# An antibody Fv against the Mop domain of ModC

An arginine in a short loop is the landmark of this site, flanked by leucines, with strands and a helix nearby. The target is the Mop domain of ModC, the molybdenum import ATP-binding protein of Mesorhizobium japonicum, and we are comparing a series of antibody Fv variants against it. All structures and outcomes here are computed rather than measured.

Target: GLSALNILPGTIVAISPGEGPAVEVGIDCNGATVLARITEQSRQALELRLGGNVFAVVKTVSFDRAN

Starting Fv: VH: QVQLQQSGPRLVRPSQTLSLTCAISGDSITKSSEAWSWIRQSPSRGLEWLGRTSFEGKWQNDYAVSVKSRITVNPDTSRNQFTLQLNSVTPEDTALYYCARELYKGNSGFFDYWGQGTLVTVSS VL: QSALTQPASVSGSPGQSITISCTGTSSDIGGRNGVSWYQQHPDKAPKVLLYDNSKRPSGVSSRFSGSKSGNTASLTISGLQAEDQADYHCSSLDSNYNQVFGGGTKLTVL

Predicted starting complex, target first:
């Protein structure tokens, strides 16, 4: 990756339904809550699950499995 | 207060299906931040997580490798409860069975509320 | 098969500190997944003492503390009391979202 200082490790602590094909993902980043909306198709492809470890990118939340 | 109440038969014959129910009060089985698990305990194996059901935008299930071919965990949203079905039981399935609520905080998942336990004996 | 290894028993006298270890692999404790600890008195369901290695739920005494280094987590009980005599279990999520438990440790207070 070419990312700089704006990548934060986080853990998925909630996944709830959104409008239409969307799901809302709650991410705990050192006690701060980041909310992201993605499609259910993307969530399944990235294997984002409760308790999953991810990295959040500043400006927008990007999902990348930390392990 | 959240309370988990278990029910189901305590004696099951070998090769039959073990079925248990866990009724939830004080919480909703559809909460997006929680999962609902079955765990059993025996003197020879200690605590053993069996599986869970969780509403993560849609219903998801996860099962332990040791029982994956025989287990089903089903939510029942209308009754706010979930069930365990374990097929083709043997005497090695004799154990104290618990249901539990699973939370996710920090980098961990853990069980904060447990049912009262149901001792199930598998015997002919 | 117990995925996490704990000593079968440990003992201590009132007022002492004791430590119970829990060792796993890189796919559970050795990764980013935190360890949880449970206390279980006879004929009772387990009760969570710690999550995320060291965090205490409301109502749990500060005498219970925890840490993790590499593949090993530790539960420390300071100021040991008679009511601490119980079984202690560790657990962690593994990389496949399965919960794995240690074999349990029986603590005897002499």
């Amino acid at each position: 990756g070419l990312s700089a200082l704006n990548i934060l490790p986080g853990t998925i602590v909630a996944i709830s339904p959104g409008e239409g094909p969307a799901v809302e993902v709650g991410i705990d980043c050192n006690g701060a809550t980041v909310l992201a909306r993605i499609t259910e198709q993307s969530r399944q492809a990235l294997e984002l699950r409760l308790g999953g470890n991810v990295f959040a990118v500043v400006k927008t939340v990007s999902f990348d499995r930390a392990n | 207060q959240v309370q988990l109440q278990q029910s189901g038969p305590r004696l099951v014959r070998p090769s039959q299906t073990l079925s248990l129910t866990c009724a939830i009060s004080g919480d909703s089985i559809t909460k997006s931040s929680e999962a609902w698990s079955w765990i059993r305990q025996s003197p020879s194996r200690g605590l053993e997580w069996l599986g869970r059901t969780s509403f993560e935008g849609k219903w998801q299930n996860d099962y332990a490798v040791s029982v994956k071919s025989r287990i089903t965990v089903n939510p029942d949203t209308s009754r706010n409860q979930f069930t365990l079905q374990l097929n083709s039981v043997t005497p090695e399935d004799t154990a104290l069975y618990y249901c539990a609520r699973e939370l996710y905080k920090g980098n961990s998942g853990f069980f904060d509320y447990w049912g009262q336990g149901t001792l199930v004996t598998v015997s002919s | 098969q117990s995925a996490l290894t704990q000593p079968a028993s440990v003992s201590g006298s009132p007022g002492q500190s004791i430590t119970i270890s829990c060792t796993g692999t890189s796919s559970d404790i050795g990764g980013r997944n935190g360890v949880s600890w449970y206390q279980q008195h006879p004929d009772k369901a387990p009760k969570v003492l710690l999550y995320d290695n060291s965090k205490r739920p409301s109502g749990v005494s500060s005498r219970f503390s925890g840490s993790k280094s590499g593949n090993t987590a530790s539960l420390t009980i300071s100021g040991l009391q008679a009511e601490d005599q119980a079984d202690y279990h560790c657990s962690s999520l593994d990389s496949n979202y399965n919960q794995v438990f240690g074999g349990g440790t029986k603590l005897t207070v002499l």

Binder residues carry H: or L: for the heavy or light chain, and target residues have no prefix. Numbering is sequential along each chain and follows no antibody scheme. Each mutant is compared with the parent, meaning the best design so far.

## CDR-H1 and CDR-H3 beside the strand

Let's talk about H:S33N in CDR-H1, where the serine only grazes Val13, Ala14 and Leu50. The mutation is predicted to help binding, and we keep it. The asparagine rests against Ala14, so its extra reach may be useful. Backbone hydrogen bonds from H:Gly57 to Ile15 and from H:Gly106 to Thr11 and Asp28 disappear, however, so the contacts are only a partial explanation.

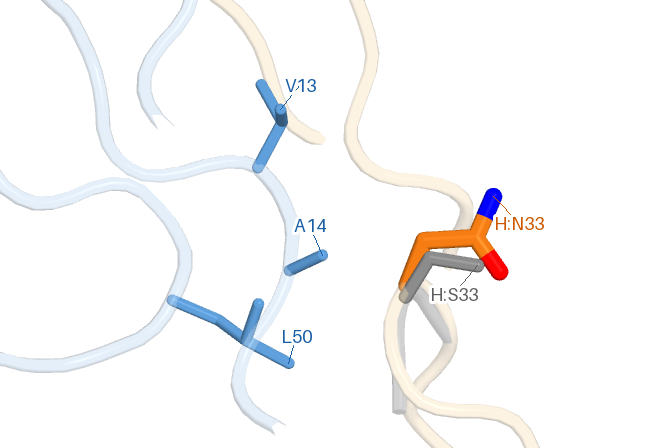
H:S33N, with the old side chain in gray, the new one in orange, and target residues Val13, Ala14 and Leu50 in blue. These views use one predicted model apiece and draw its polar contacts as dashes; the text counts only contacts that most of the models share.

Next door, H:E34V replaces a glutamate that just brushes Leu50. The model has this mutant binding more tightly, and it becomes the parent. Valine hardly touches Leu50 either, but L:Asn33 gains a hydrogen bond to the Gly51 backbone. Shedding a charge near a hydrophobic residue may help, or valine may shape the loop better.

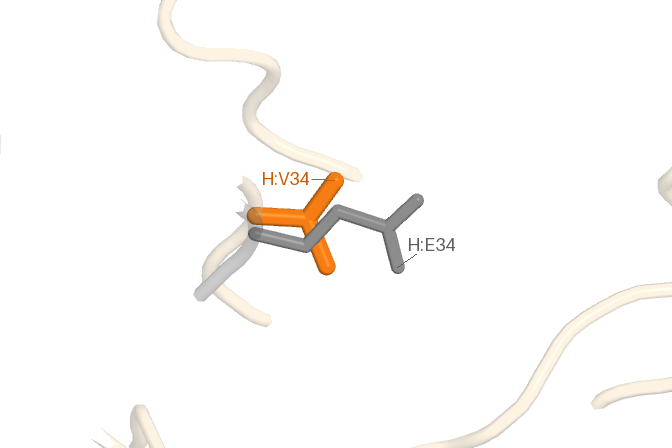
H:E34V, with no target residue close enough to be drawn.

Here we examine H:N107R in CDR-H3, where the asparagine hydrogen-bonds to Thr11. Predicted binding is enhanced, and the arginine stays. It makes only glancing contact with Thr11, while L:Arg32 picks up hydrogen bonds to Thr11 and Asn53. The benefit may therefore be indirect, arising from how the light chain sits.

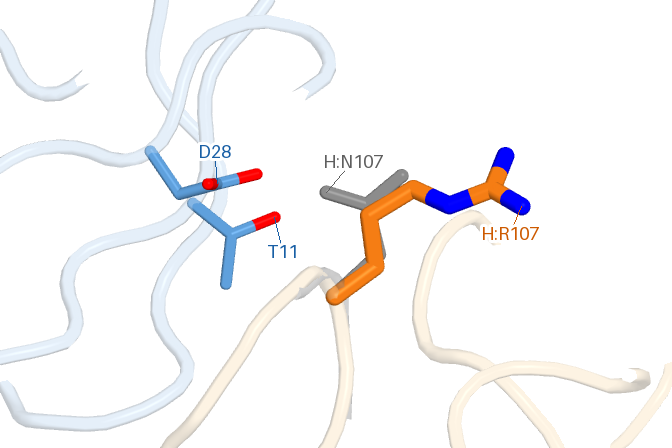
H:N107R with target residues Thr11 and Asp28.

## The helix, the strands and the loops facing them

Consider H:K58L in CDR-H2. The lysine lies against Glu40 of the helix, its salt-bridge partner in the starting design. This mutation is predicted to hurt binding badly, so the parent stands. The mutant cannot be placed on the target with confidence, and my inference is that leucine makes a poor neighbour for a carboxylate that lysine could complement.

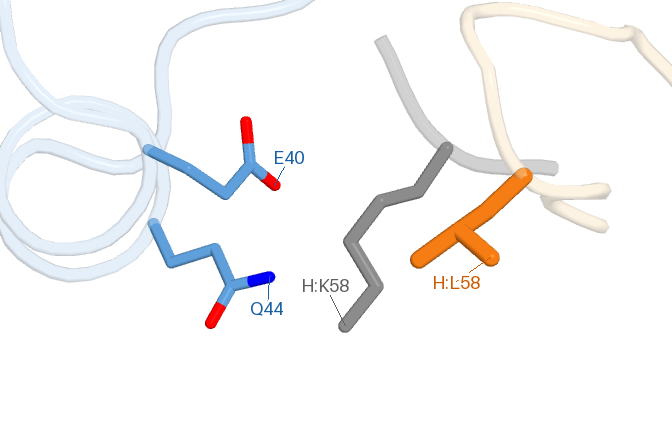
H:K58L with target residues Glu40 and Gln44.

H:S32K changes a CDR-H1 serine that touches Ser16 and forms a main-chain hydrogen bond with the Ile15 backbone. The mutant is expected to bind about as tightly as the parent and is set aside. Lysine preserves those contacts and reaches Ala14, which H:Asn33 lets go. The light chain meanwhile trades contacts at Pro9 and Thr11 for others at Arg65, Ala66 and Asn67. The tolerance makes sense if position 32 works mainly through its backbone.

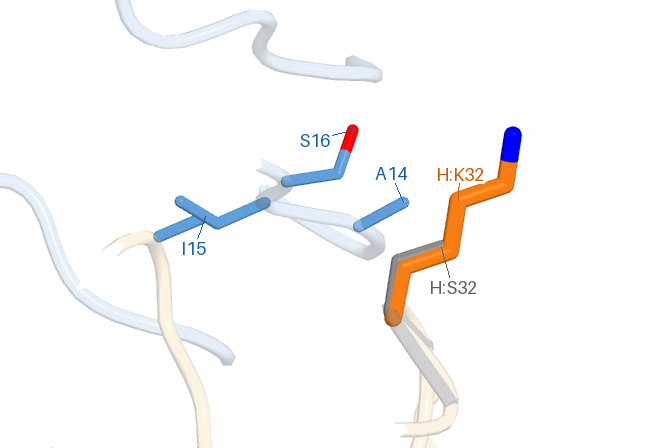
H:S32K with target residues Ala14, Ile15 and Ser16.

Now we examine H:N33S, which returns the asparagine resting on Ala14 to serine. Computed binding is essentially unaffected, and the parent keeps asparagine. Serine merely skims Val13 and Ala14. The earlier advantage of asparagine thus seems to depend on context, perhaps mattering less with H:Val34 and H:Arg107 present.

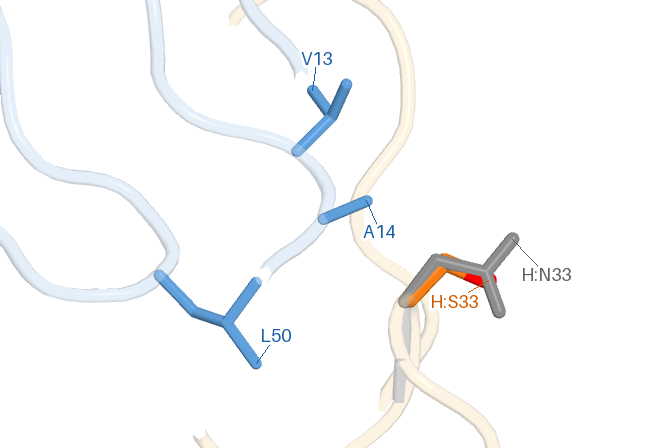
H:N33S with target residues Val13, Ala14 and Leu50.

Let's turn to L:R32S in CDR-L1. This arginine lies across Pro9, Gly10 and Asn53, hydrogen-bonding to Thr11, Asn53 and the Gly10 backbone. The mutation makes no real difference to predicted binding and is not carried forward. Serine retains only packing against Asn53, while L:Tyr97 gains a hydrogen bond to Arg65. Either that compensates, or the arginine's polar contacts are worth little more than the bonds to water they replace.

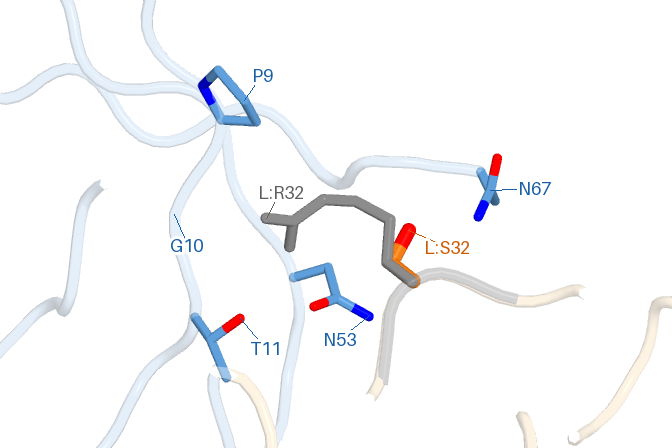
L:R32S with target residues Pro9, Gly10, Thr11, Asn53 and Asn67.

Back in CDR-H2, H:G57V adds a side chain where glycine scarcely meets Ile15, Ser16 and Pro17. It probably leaves the Fv binding slightly more tightly, by the prediction, and gives us a new parent. Valine nestles against Pro17, Val23 and Glu40. It seems to fill a small, partly hydrophobic space between the strands and the helix.

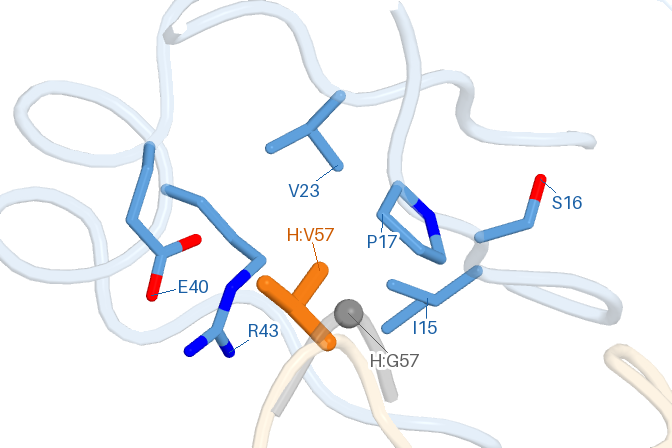
H:G57V with target residues Ile15, Ser16, Pro17, Val23, Glu40 and Arg43.

## The CDR-H3 contacts

Here we look at H:R107K, where the arginine sits at the edge of contact with Thr11 and Asp28. Modelled binding is diminished, so arginine remains. Lysine touches the same residues just as lightly, and the contacts do not explain the gap. Since arginine outranks both asparagine and lysine, its length or guanidinium group may matter more than charge alone.

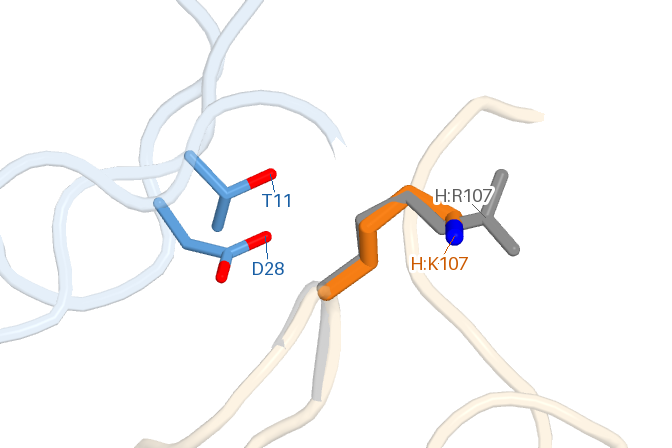
H:R107K with target residues Thr11 and Asp28.

Let's talk about H:Y104W, at a tyrosine that covers Val13, Leu50 and Gly51. It is predicted to hurt binding severely and is dropped. No reliable bound arrangement emerges. Tryptophan is still aromatic, but its broader ring may not fit a patch where tyrosine already lies close against the target.

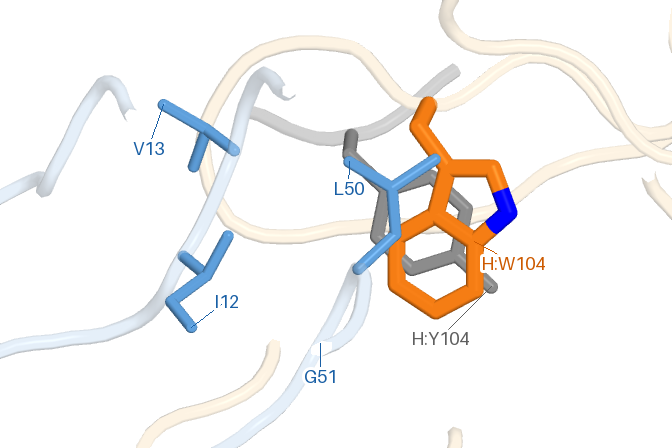
H:Y104W with target residues Ile12, Val13, Leu50 and Gly51.

## The Arg49 loop and the Ile15 strand

H:S54A and H:Q60R come together in CDR-H2, where the serine brushes Leu50 and the glutamine leans on Arg49. The pair is expected to leave binding slightly tighter, and both are kept. Alanine remains marginal to Leu50, and the new arginine packs against Arg49 despite the nearby positive charges of Arg43 and Arg49. H:Glu56 switches its salt bridge from Arg49 to Arg43, which also hydrogen-bonds to its backbone, and L:Tyr97 replaces L:Leu93 against Gly51. This rearrangement may outweigh the repulsion, but neither mutation can be credited alone.

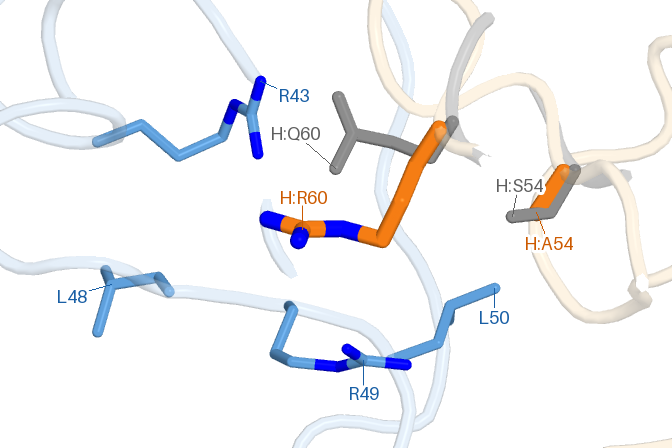
H:S54A and H:Q60R with target residues Arg43, Leu48, Arg49 and Leu50.

Next we examine H:R60L, removing the charge that lies against Arg49 and near Arg43. Predicted binding is about the same, so the parent is unchanged. Leucine also rests on Arg49. H:Glu56 leaves Arg43 for Arg49, L:Leu93 regains Gly51, and H:Ser32 slips off Ser16. Position 60 apparently needs no charge, and the two arrangements look comparable.

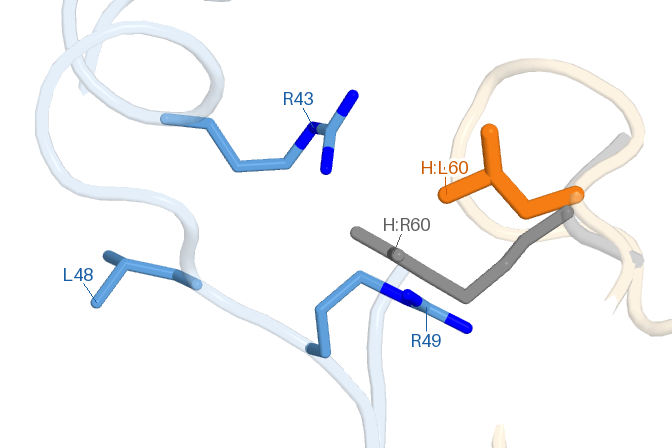
H:R60L with target residues Arg43, Leu48 and Arg49.

Take H:S32N, again at the serine that touches Ser16 and pairs with the Ile15 backbone. It does not appreciably change modelled binding, and serine stays. Asparagine holds those contacts and adds a hydrogen bond to Ser16 without evident benefit. As with lysine, the main chain seems to be what counts.

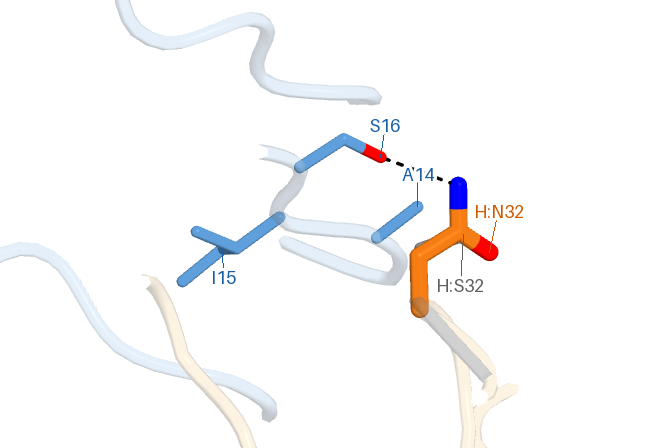
H:S32N with target residues Ala14, Ile15 and Ser16.

H:R52Q neutralizes a CDR-H2 arginine whose charge sits close to Arg49. The mutant is expected to bind slightly less tightly and is not kept. Glutamine hardly reaches Arg49. L:Asn96 gains a backbone hydrogen bond to Arg49 and L:Tyr97 engages Asn53, but H:Ser32 loses Ser16 and H:Val57 loses Glu40. The arginine may help position the heavy-chain loops enough to offset its repulsion.

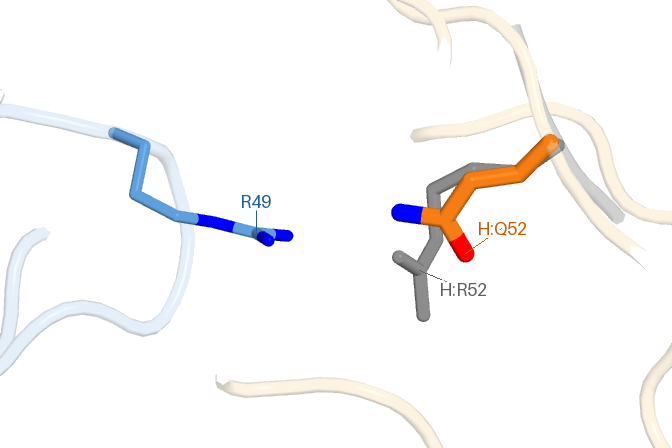
H:R52Q with target residue Arg49.

Here we examine H:N33Y, at the asparagine lying against Ala14. Computed binding is greatly diminished, and the parent stands. The modelled complex is too uncertain to read contacts from. Since serine and asparagine both fit, tyrosine is probably too bulky this close to the strand.

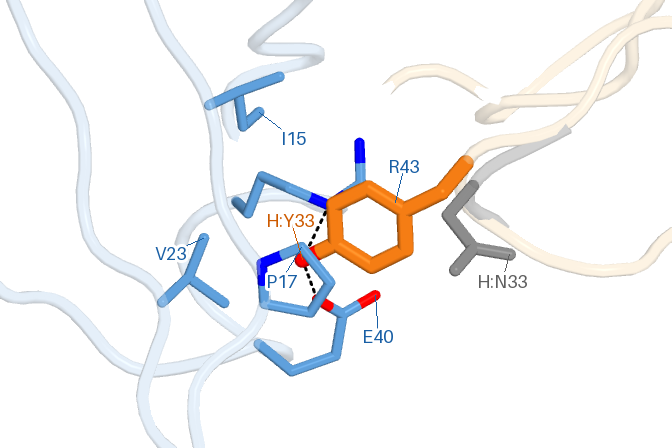
H:N33Y, with the old binder laid onto the new pose, beside target residues Ile15, Pro17, Val23, Glu40 and Arg43.

Let's consider H:E56I. This glutamate packs against Ile15, Arg49 and Leu50, hydrogen-bonds to the Leu50 backbone, and holds Arg43 through both a salt bridge and its own backbone. The mutation is predicted to hurt binding greatly and is discarded. The Fv finds no dependable placement, plausibly because isoleucine can replace neither the carboxylate's charge nor its hydrogen bonding.

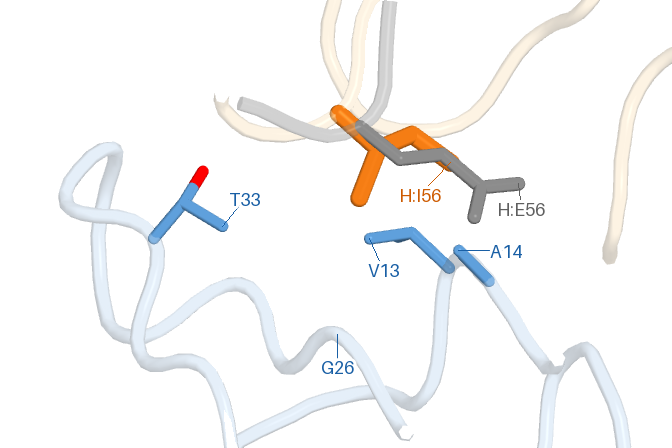
H:E56I, with the old binder laid onto the new pose, beside target residues Val13, Ala14, Gly26 and Thr33.

## The whole interface

The best design carries H:S33N, H:E34V, H:S54A, H:G57V, H:Q60R and H:N107R. It ranks far above the start, and its interface is predicted with confidence.

Final Fv: VH: QVQLQQSGPRLVRPSQTLSLTCAISGDSITKSNVAWSWIRQSPSRGLEWLGRTAFEVKWRNDYAVSVKSRITVNPDTSRNQFTLQLNSVTPEDTALYYCARELYKGRSGFFDYWGQGTLVTVSS VL: QSALTQPASVSGSPGQSITISCTGTSSDIGGRNGVSWYQQHPDKAPKVLLYDNSKRPSGVSSRFSGSKSGNTASLTISGLQAEDQADYHCSSLDSNYNQVFGGGTKLTVL

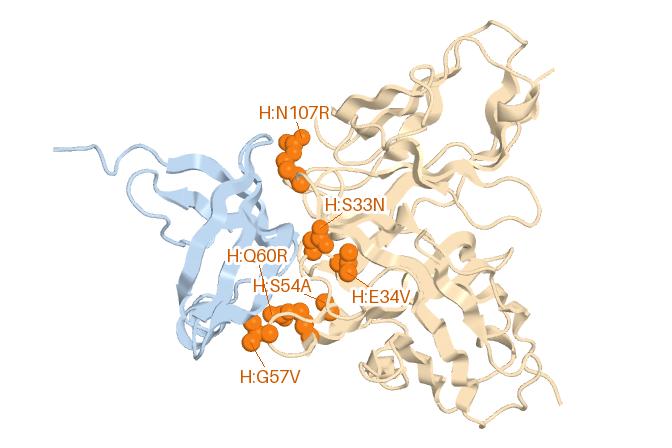
The final complex, with the target in pale blue, the binder in pale orange and the side chains that differ from the start as orange spheres.

The predictions favor an interface built on H:Glu56, whose carboxylate suits the target's arginines and the Leu50 backbone, and H:Tyr104, which covers Val13, Leu50 and Gly51. Toward the helix they prefer a small hydrophobe at H:57 and lysine over leucine at H:58. They also favor valine over glutamate at H:34, arginine at H:107 and, mildly, arginine at H:52, although direct contacts explain these preferences poorly. H:Phe55 on Pro17 and the H:Asp62 salt bridge to Arg49 appear in both the starting and final models but are untested.

There is more freedom at H:60, where each variant packs against Arg49, at L:32, and at H:32, where each keeps the backbone bond to Ile15. H:33 does best with a small polar residue. The predictions argue most strongly against a large ring there, a larger ring at H:104, and aliphatic replacements for the charges at H:56 and H:58.